# Shaping a minibinder against RsbW

The target was the serine-protein kinase RsbW from Blautia, or possibly one domain of it: MKELLVKATKDGMKIVLNTLDALMDSNNCPMKEKMEFLIAFEELFVNIVHYAYGKDIGYVHVLYEIVSDEENIISLKVQLKDRGAAYNPLAKEDPDITLSAAERKLGGLGIFMAKKFLDDITYERSNDENCLAFQKQFKAA

The starting design was a 65-residue minibinder: MKKVTIELSKKYIELVKAFIEDDKEAFNKVRDELADEPDPDNINAFKAVVFALSLGYEVELKVKE

This is the structural model for those sequences.
């Protein structure tokens, strides 16, 4: 797996988003799957920005890889690791809101959208470290 | 059948159309033109379009004046 170490900030997130956007393009990811992934990634990373370190500046260790199978299904696999406070975003109950409310709430459907967009997502807390592991599958266009 | 109407500026409607058509060149061109003046309301509306389509909604686009 390849690695990035970034600050748990919006600027750190942009560095990773730009890296993954370019990686997906170089693998001919269709627009639909790429946008779904990038939106989901942003929601998951923003949870770390808001909840992991409080007002302190912490770091996120990002591990990622592209793998493909014999049928040209490509998987982008990502792990987001932080040593902040324990927080499982997947335990959150889905919001009971309409799509028009989502427009006004600045993407307030965050974790619900991520669960819908991603092909797998898991959370583990071990040895004072949060790990969110997720993947998006696509066929090259 | 579920349908939603989403309002976006003319430029963001161009972005949505490029997205739906999987036209990477058009999408990147419009995205680059928008990068100088980010608009949170239109960005959230674009995310809502992506989400509604993923849920199987028919999306009607309306120009936001």
């Amino acid at each position: 797996m390849k690695e990035l170490l970034v600050k748990a900030t919006k600027d750190g997130m942009k560095i990773v988003l730009n890296t993954l956007d370019a990686l997906m393009d170089s693998n001919n990811c269709p627009m639909k799957e790429k946008m779904e992934f990038l939106i989901a990634f942003e929601e998951l990373f923003v949870n770390i920005v808001h909840y992991a370190y409080g007002k302190d500046i912490g770091y996120v260790h990002v591990l990622y890889e592209i793998v493909s199978d014999e049928e040209n299904i490509i998987s982008l696999k990502v792990q987001l690791k932080d040593r902040g406070a324990a927080y499982n975003p997947l335990a959150k109950e889905d919001p009971d809101i309409t799509l028009s409310a989502a427009e006004r709430k600045l993407g307030g459907l965050g974790i619900f959208m991520a669960k819908k967009f991603l092909d797998d997502i898991t959370y583990e807390r071990s040895n004072d470290e949060n790990c969110l592991a997720f993947q998006k599958q696509f066929k090259a266009a | 059948m579920k349908k939603v109407t989403i309002e976006l500026s003319k430029k963001y409607i161009e972005l949505v159309k490029a997205f739906i058509e999987d036209d990477k060149e058009a999408f990147n061109k419009v995205r680059d033109e928008l990068a100088d003046e980010p608009d949170p309301d239109n960005i959230n509306a674009f995310k809502a379009v992506v989400f509604a389509l993923s849920l199987g909604y028919e999306v009607e686009l309306k120009v936001k004046e």

All structures and binding effects here came from model predictions, and experiments might tell a different story.

Picture the site as a hydrophobic surface with charges around it. At one end, the binder's Phe19 in helix 1 and Phe27 in helix 2 rested against the target's Met31 and Met35. Further along, binder helix 3 laid Val50 and Phe51 across a patch that included the target's Ile39, Phe112, Met113 and Phe117. Salt bridges joined binder Arg31 to target Asp21, and binder Lys47 to target Glu42.

Each candidate was made by mutating the best binder so far, which we will call the baseline, and was compared with it.

## Helix 3 and the surface around target Phe117

The first candidate combined D22N, F27V, F51L and S54F, and it ranked far lower. These mutations spanned a loop, helix 2 and helix 3, replacing side chains that had touched both the target's Met31 region and its Phe117 region. No reliable pose emerged, so no particular contact could be blamed.

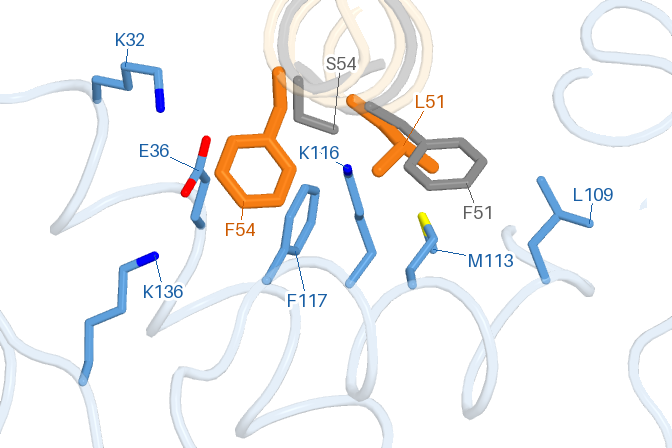
F51L and S54F overlaid on the baseline pose, with old side chains in gray, new ones in orange, and target residues including Glu36, Met113 and Phe117 in blue. The close-ups each come from a single predicted structure, whose polar contacts are dashed; some don't hold up in repeat predictions, and the text doesn't count them.

F51L alone was predicted to stabilize the complex, and it became the baseline. Leucine kept this helix 3 position against the target's Phe112, Met113 and Phe117, while giving up Leu99 and Lys116. Perhaps it settled into the patch more comfortably than a rigid ring. The first candidate's trouble therefore seemed to involve its other mutations.

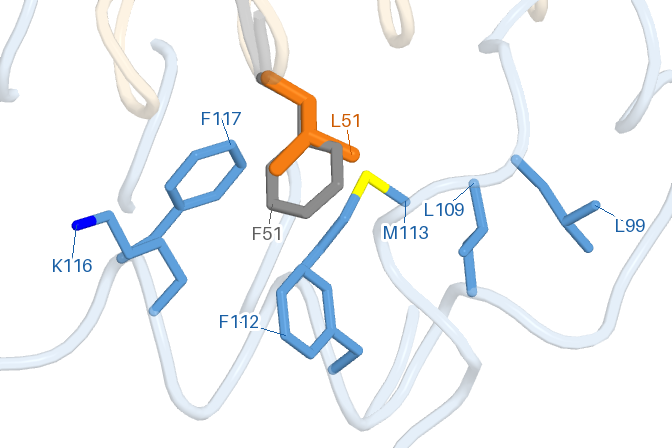
F51L among target Leu99, Phe112, Met113, Lys116 and Phe117.

Pairing L51V with S54F gave a much poorer predicted binder. Both original side chains had touched the target's Phe117 from helix 3. With one shortened and the other turned into a bulky aromatic, the binder could not be placed with confidence.

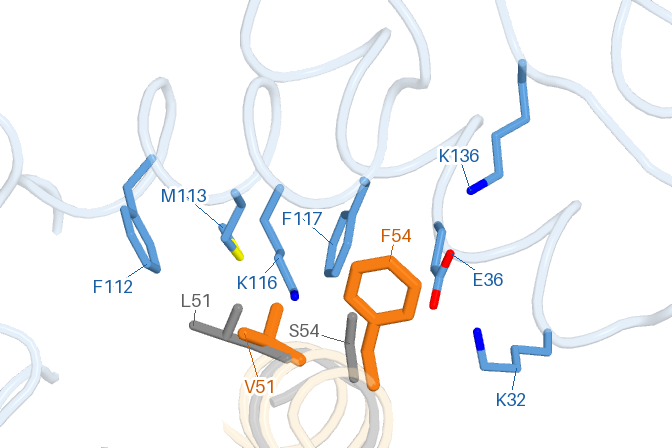
L51V and S54F superimposed on the baseline pose, near target Glu36, Phe112, Met113 and Phe117.

D23I in the loop and N44W in helix 3 were together predicted to be strongly deleterious. The binder's Asp23 had only grazed target Met31, and its Asn44 had only grazed target Leu106. Hydrophobic replacements at these margins left no trustworthy pose to interpret.

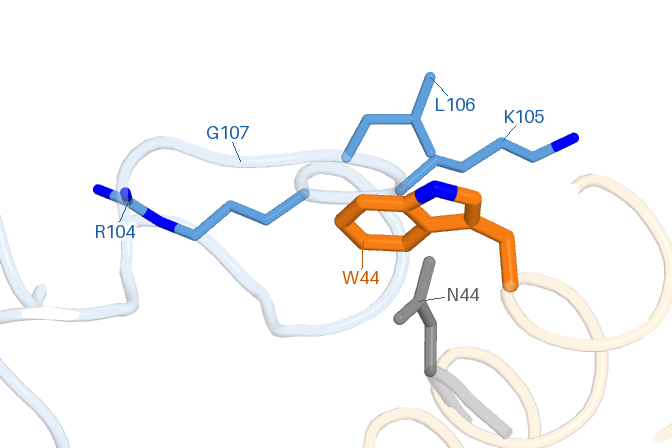
N44W overlaid on the baseline pose beside target Arg104, Lys105, Leu106 and Gly107.

With L51V by itself, the modelled interaction got much weaker. Valine still touched the target's Met113 and Phe117, but exchanged Phe112 for Leu106. Although binder Leu55 picked up target Met113, binder Val50 lost target Phe117, and binder Lys47 lost a salt bridge to target Glu43. So smaller was not simply better: valine, which branches close to the backbone, probably lacked the reach to fill leucine's place.

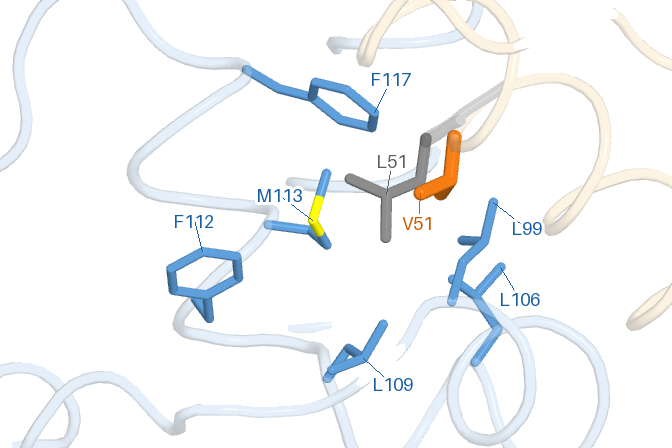
L51V with target Leu106, Phe112, Met113 and Phe117.

## The loop and helix 2 beside target Met31

A candidate carrying D22V, D23Y, F27Y and K47R ranked far below the baseline. It removed the loop's aspartates, added a hydroxyl to the ring facing the target's Met31 and Met35, and replaced the helix 3 lysine that had bridged target Glu42 and Glu43. Arginine preserved that charge, but the pose was too uncertain to show whether the bridges survived.

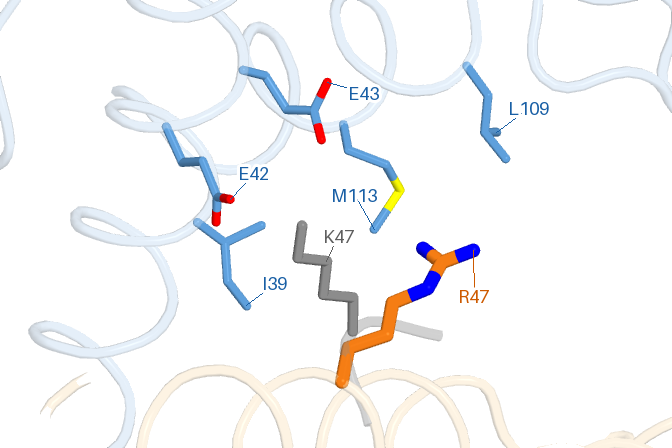
K47R near target Ile39, Glu42, Glu43 and Met113.

D22P with F27L was predicted to destabilize the complex severely. Proline stayed against the target's Met31, while leucine kept Met31 but left Met35 for Lys34 and Leu38. The whole pose shifted, and the binder's Phe19 and Phe46 lost target Met31 and Met35, respectively. The ring at position 27 may have held the binder in register, though a proline-stiffened loop could also have moved it.

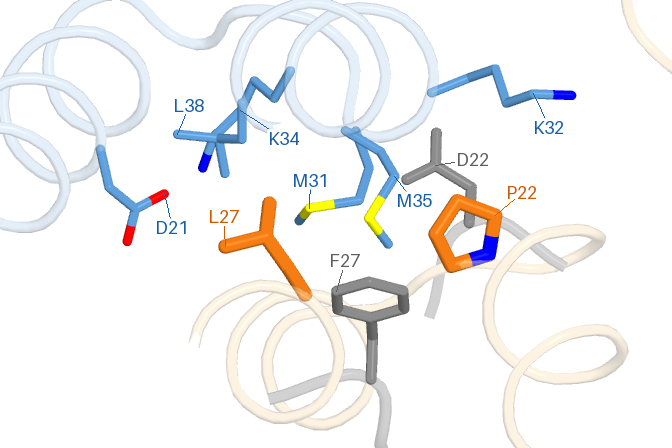
F27L and D22P, with the old binder laid onto the new pose, beside target Met31, Lys34, Met35 and Leu38.

## The flanks of helix 3

A48M and S54K, both in helix 3, made a better predicted binder and were carried forward. Alanine had made no lasting contact, whereas methionine reached the target's Leu106 and Leu109. Lysine kept serine's contact with target Phe117 and added a salt bridge to Glu36, despite approaching the target's positively charged Lys32 and Lys136. Binder Tyr57 also gained a hydrogen bond to the backbone of target Leu99. The added packing, the new charge pair, or both could have supplied the benefit.

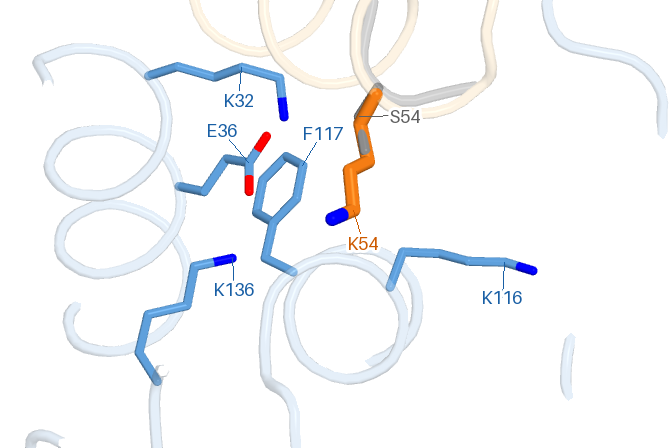
S54K among target Lys32, Glu36, Phe117 and Lys136.

Next came K2P, D22N, L53E and Y57R, which together ranked higher and all entered the baseline. In helix 3, Glu53 formed a salt bridge with target Lys32 where leucine had made no steady contact, and binder Lys54 no longer sat close to that like charge. In the loops, Asn22 traded a hydrogen bond to the target's Met31 backbone for contact with Lys32, Arg57 largely let go of target Leu99, and position 2 stayed off the interface. Binder Ile20 gained a backbone hydrogen bond to target Lys32. Better accommodation of that lysine was a plausible explanation, although no mutation was isolated.

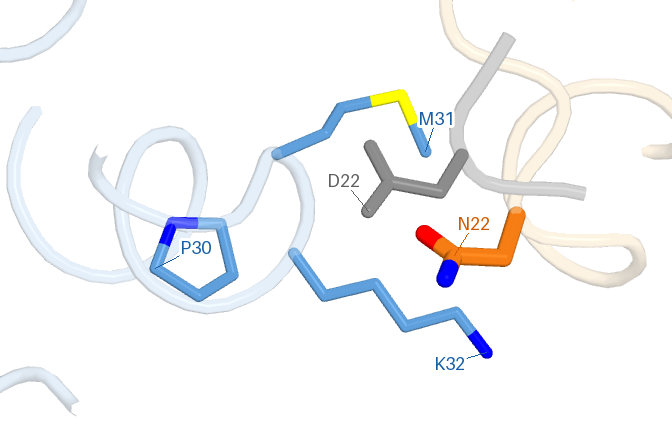
D22N beside target Pro30, Met31 and Lys32.

K54R was predicted to be roughly neutral, so lysine stayed. Arginine retained the salt bridge to target Glu36 and the contact with Phe117, and added a hydrogen bond to the target's Lys116 backbone, while binder Met48 lost target Leu106. Either long, positive side chain appeared to suit this spot.

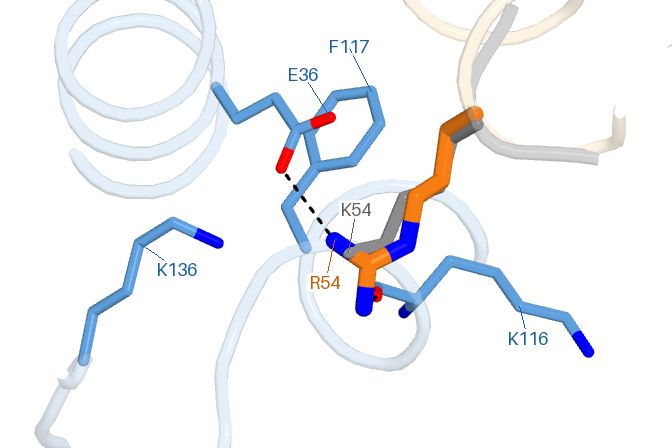
K54R with target Glu36, Lys116, Phe117 and Lys136.

## Across both hydrophobic patches

When I20D, N22R, N44W and L51W were introduced together, the candidate ranked much lower. New charges replaced the helix 1 and loop residues beside target Lys32, and tryptophans replaced helix 3 residues that had touched target Leu106 and the Phe117 patch. Crowding at position 51 was conceivable, but there was no dependable pose to check.

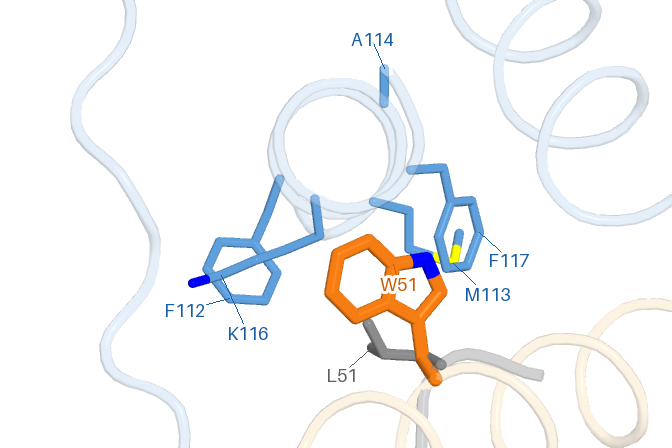
L51W superimposed on the baseline pose against target Phe112, Met113, Lys116 and Phe117.

F27H plus M48K left the modelled interaction far weaker. Histidine in helix 2 held target Met31 but lost Met35, which also slipped away from binder Arg31. Lysine in helix 3 kept target Leu106 and touched Glu103, but gave up Ala102 and Leu109. Both mutations put more polar groups on greasy surfaces, and either may have been costly.

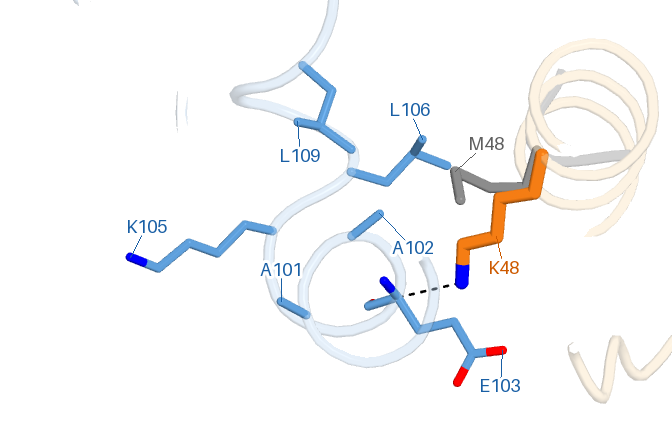
M48K near target Ala102, Glu103, Leu106 and Leu109.

The single mutation K24F, in helix 2, was predicted to be deleterious. Lysine had only brushed the target's Asp25 and Met31, while phenylalanine lay against Pro30 and Met31, and binder Phe19 regained Met31 too. However, the binder's Ile20 and Asn22 lost target Lys32, and its Arg31 lost target Met35. Notice that the local gain apparently came at the expense of more useful contacts nearby.

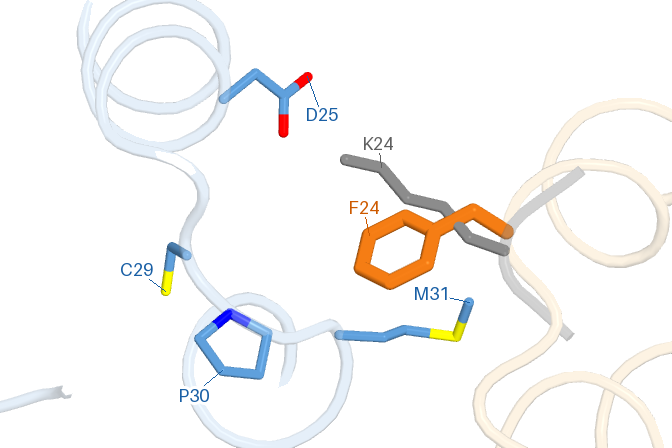
K24F beside target Asp25, Cys29, Pro30 and Met31.

## Around target Met35 and Ile39

F19I in helix 1, combined with V50L in helix 3, produced a poorer predicted binder. Isoleucine preserved the contacts with target Lys32 and Met35 and added Met31. Leucine kept only target Phe117, where valine had also touched Glu36 and Ile39. Some contacts formed elsewhere, but the binder's Ile20 and Asn22 again parted from target Lys32. A worse fit at either mutated position could have been responsible.

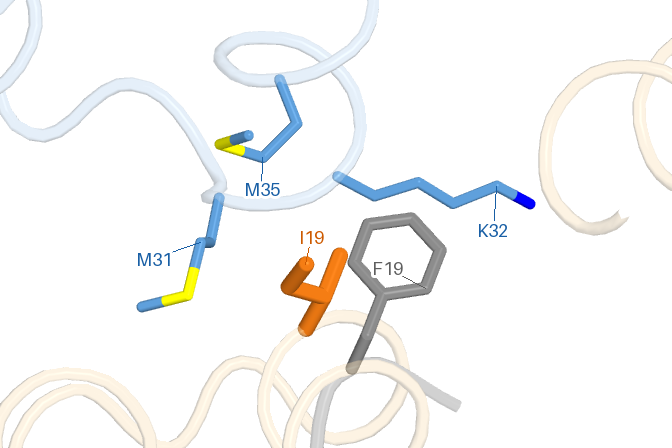
F19I with target Met31, Lys32 and Met35.

The set I20N, K47Q, V50I and E53L was predicted to destabilize the complex greatly. Glutamine offered a hydrogen bond to target Glu43 in place of lysine's salt bridges to Glu42 and Glu43. Binder positions 20 and 53 lost their hold on target Lys32, and Ile50 kept target Ile39 and Phe117 but not Glu36. The bridge from binder Arg31 to target Asp21 went as well. Such a broad loss of charge pairing probably contributed.

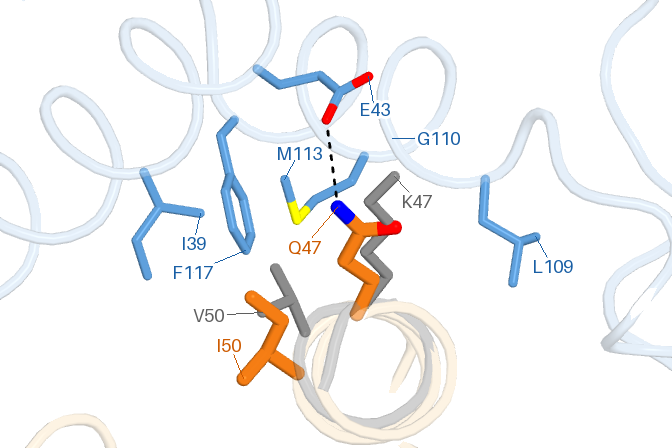
K47Q and V50I, with the old binder laid onto the new pose, near target Ile39, Glu43, Met113 and Phe117.

F27W with A45L ranked far lower. Tryptophan still touched the target's Met31 and Met35, and position 45 in helix 3 made no persistent target contact before or after. Binder Asn22 lost target Lys32 and binder Arg31 lost target Met35, but the contacts did not readily explain so large a drop.

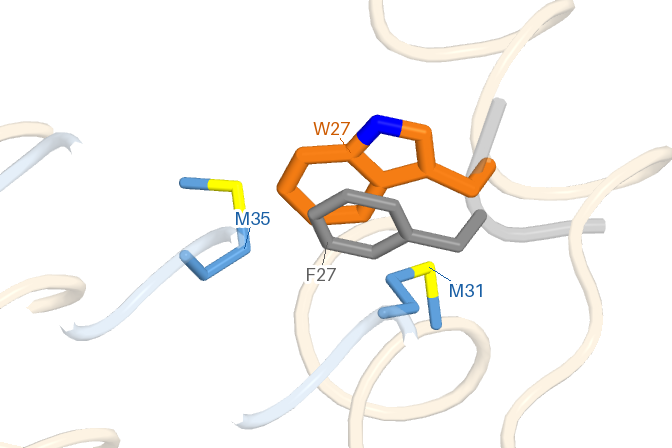
F27W against target Met31 and Met35.

For V50Y, the predicted effect was strongly deleterious. Valine had nestled among the target's Glu36, Ile39 and Phe117, and with tyrosine no convincing pose was found. The ring was probably too large for that space, in keeping with the lower ranks of the candidates containing leucine or isoleucine there.

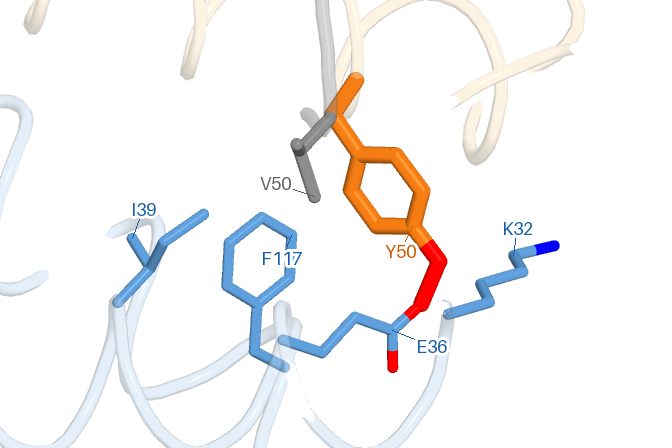
V50Y among target Lys32, Glu36, Ile39 and Phe117.

## The whole interface

The best design overall carried K2P, D22N, A48M, F51L, L53E, S54K and Y57R. It ranked far higher than the start, and its interface was predicted with confidence.

Its sequence was: MPKVTIELSKKYIELVKAFIENDKEAFNKVRDELADEPDPDNINAFKMVVLAEKLGREVELKVKE

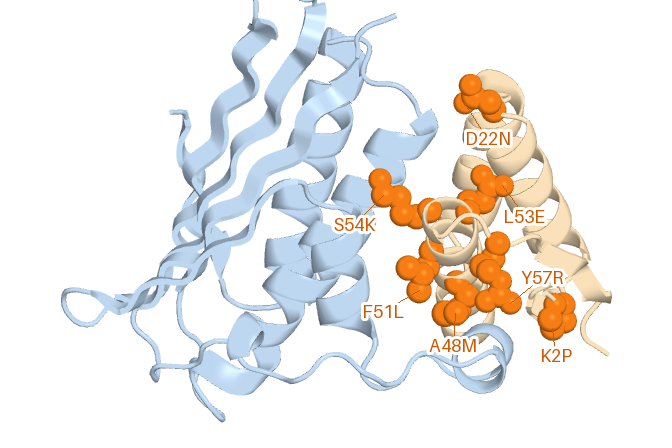
The final complex, with the target in pale blue, the binder in pale orange, and side chains that differ from the start as orange spheres.

So what did this target want from a binder? At the center, the predictions favored closely fitted aliphatic side chains: a compact valine at binder position 50 against target Ile39 and Phe117, and leucine at 51 against target Phe112, Met113 and Phe117. Single mutations supported both choices. They also favored keeping the binder's Phe19 and Phe27 over target Met35. Every candidate that replaced Phe27 ranked far lower, although each carried other mutations too.

Around that center, the favored designs extended a flexible, hydrophobic Met48 toward target Leu106 and Leu109, and matched the target's charges. Binder Arg31 faced target Asp21, binder Lys47 faced target Glu42 and Glu43, binder Glu53 faced target Lys32, and lysine or arginine at binder position 54 faced target Glu36. Most of this evidence came from contacts and grouped mutations, so it supported the arrangement more firmly than any one residue.

The predictions argued against a large ring at binder position 50, a short valine at 51 and phenylalanine at 24. More tentatively, they disfavored polar replacements at 27 and 48, bulky aromatics at 44 and 54, and the removal of salt bridges. Added hydrophobic contact tended to be favored only when the surrounding packing and polar contacts stayed largely intact.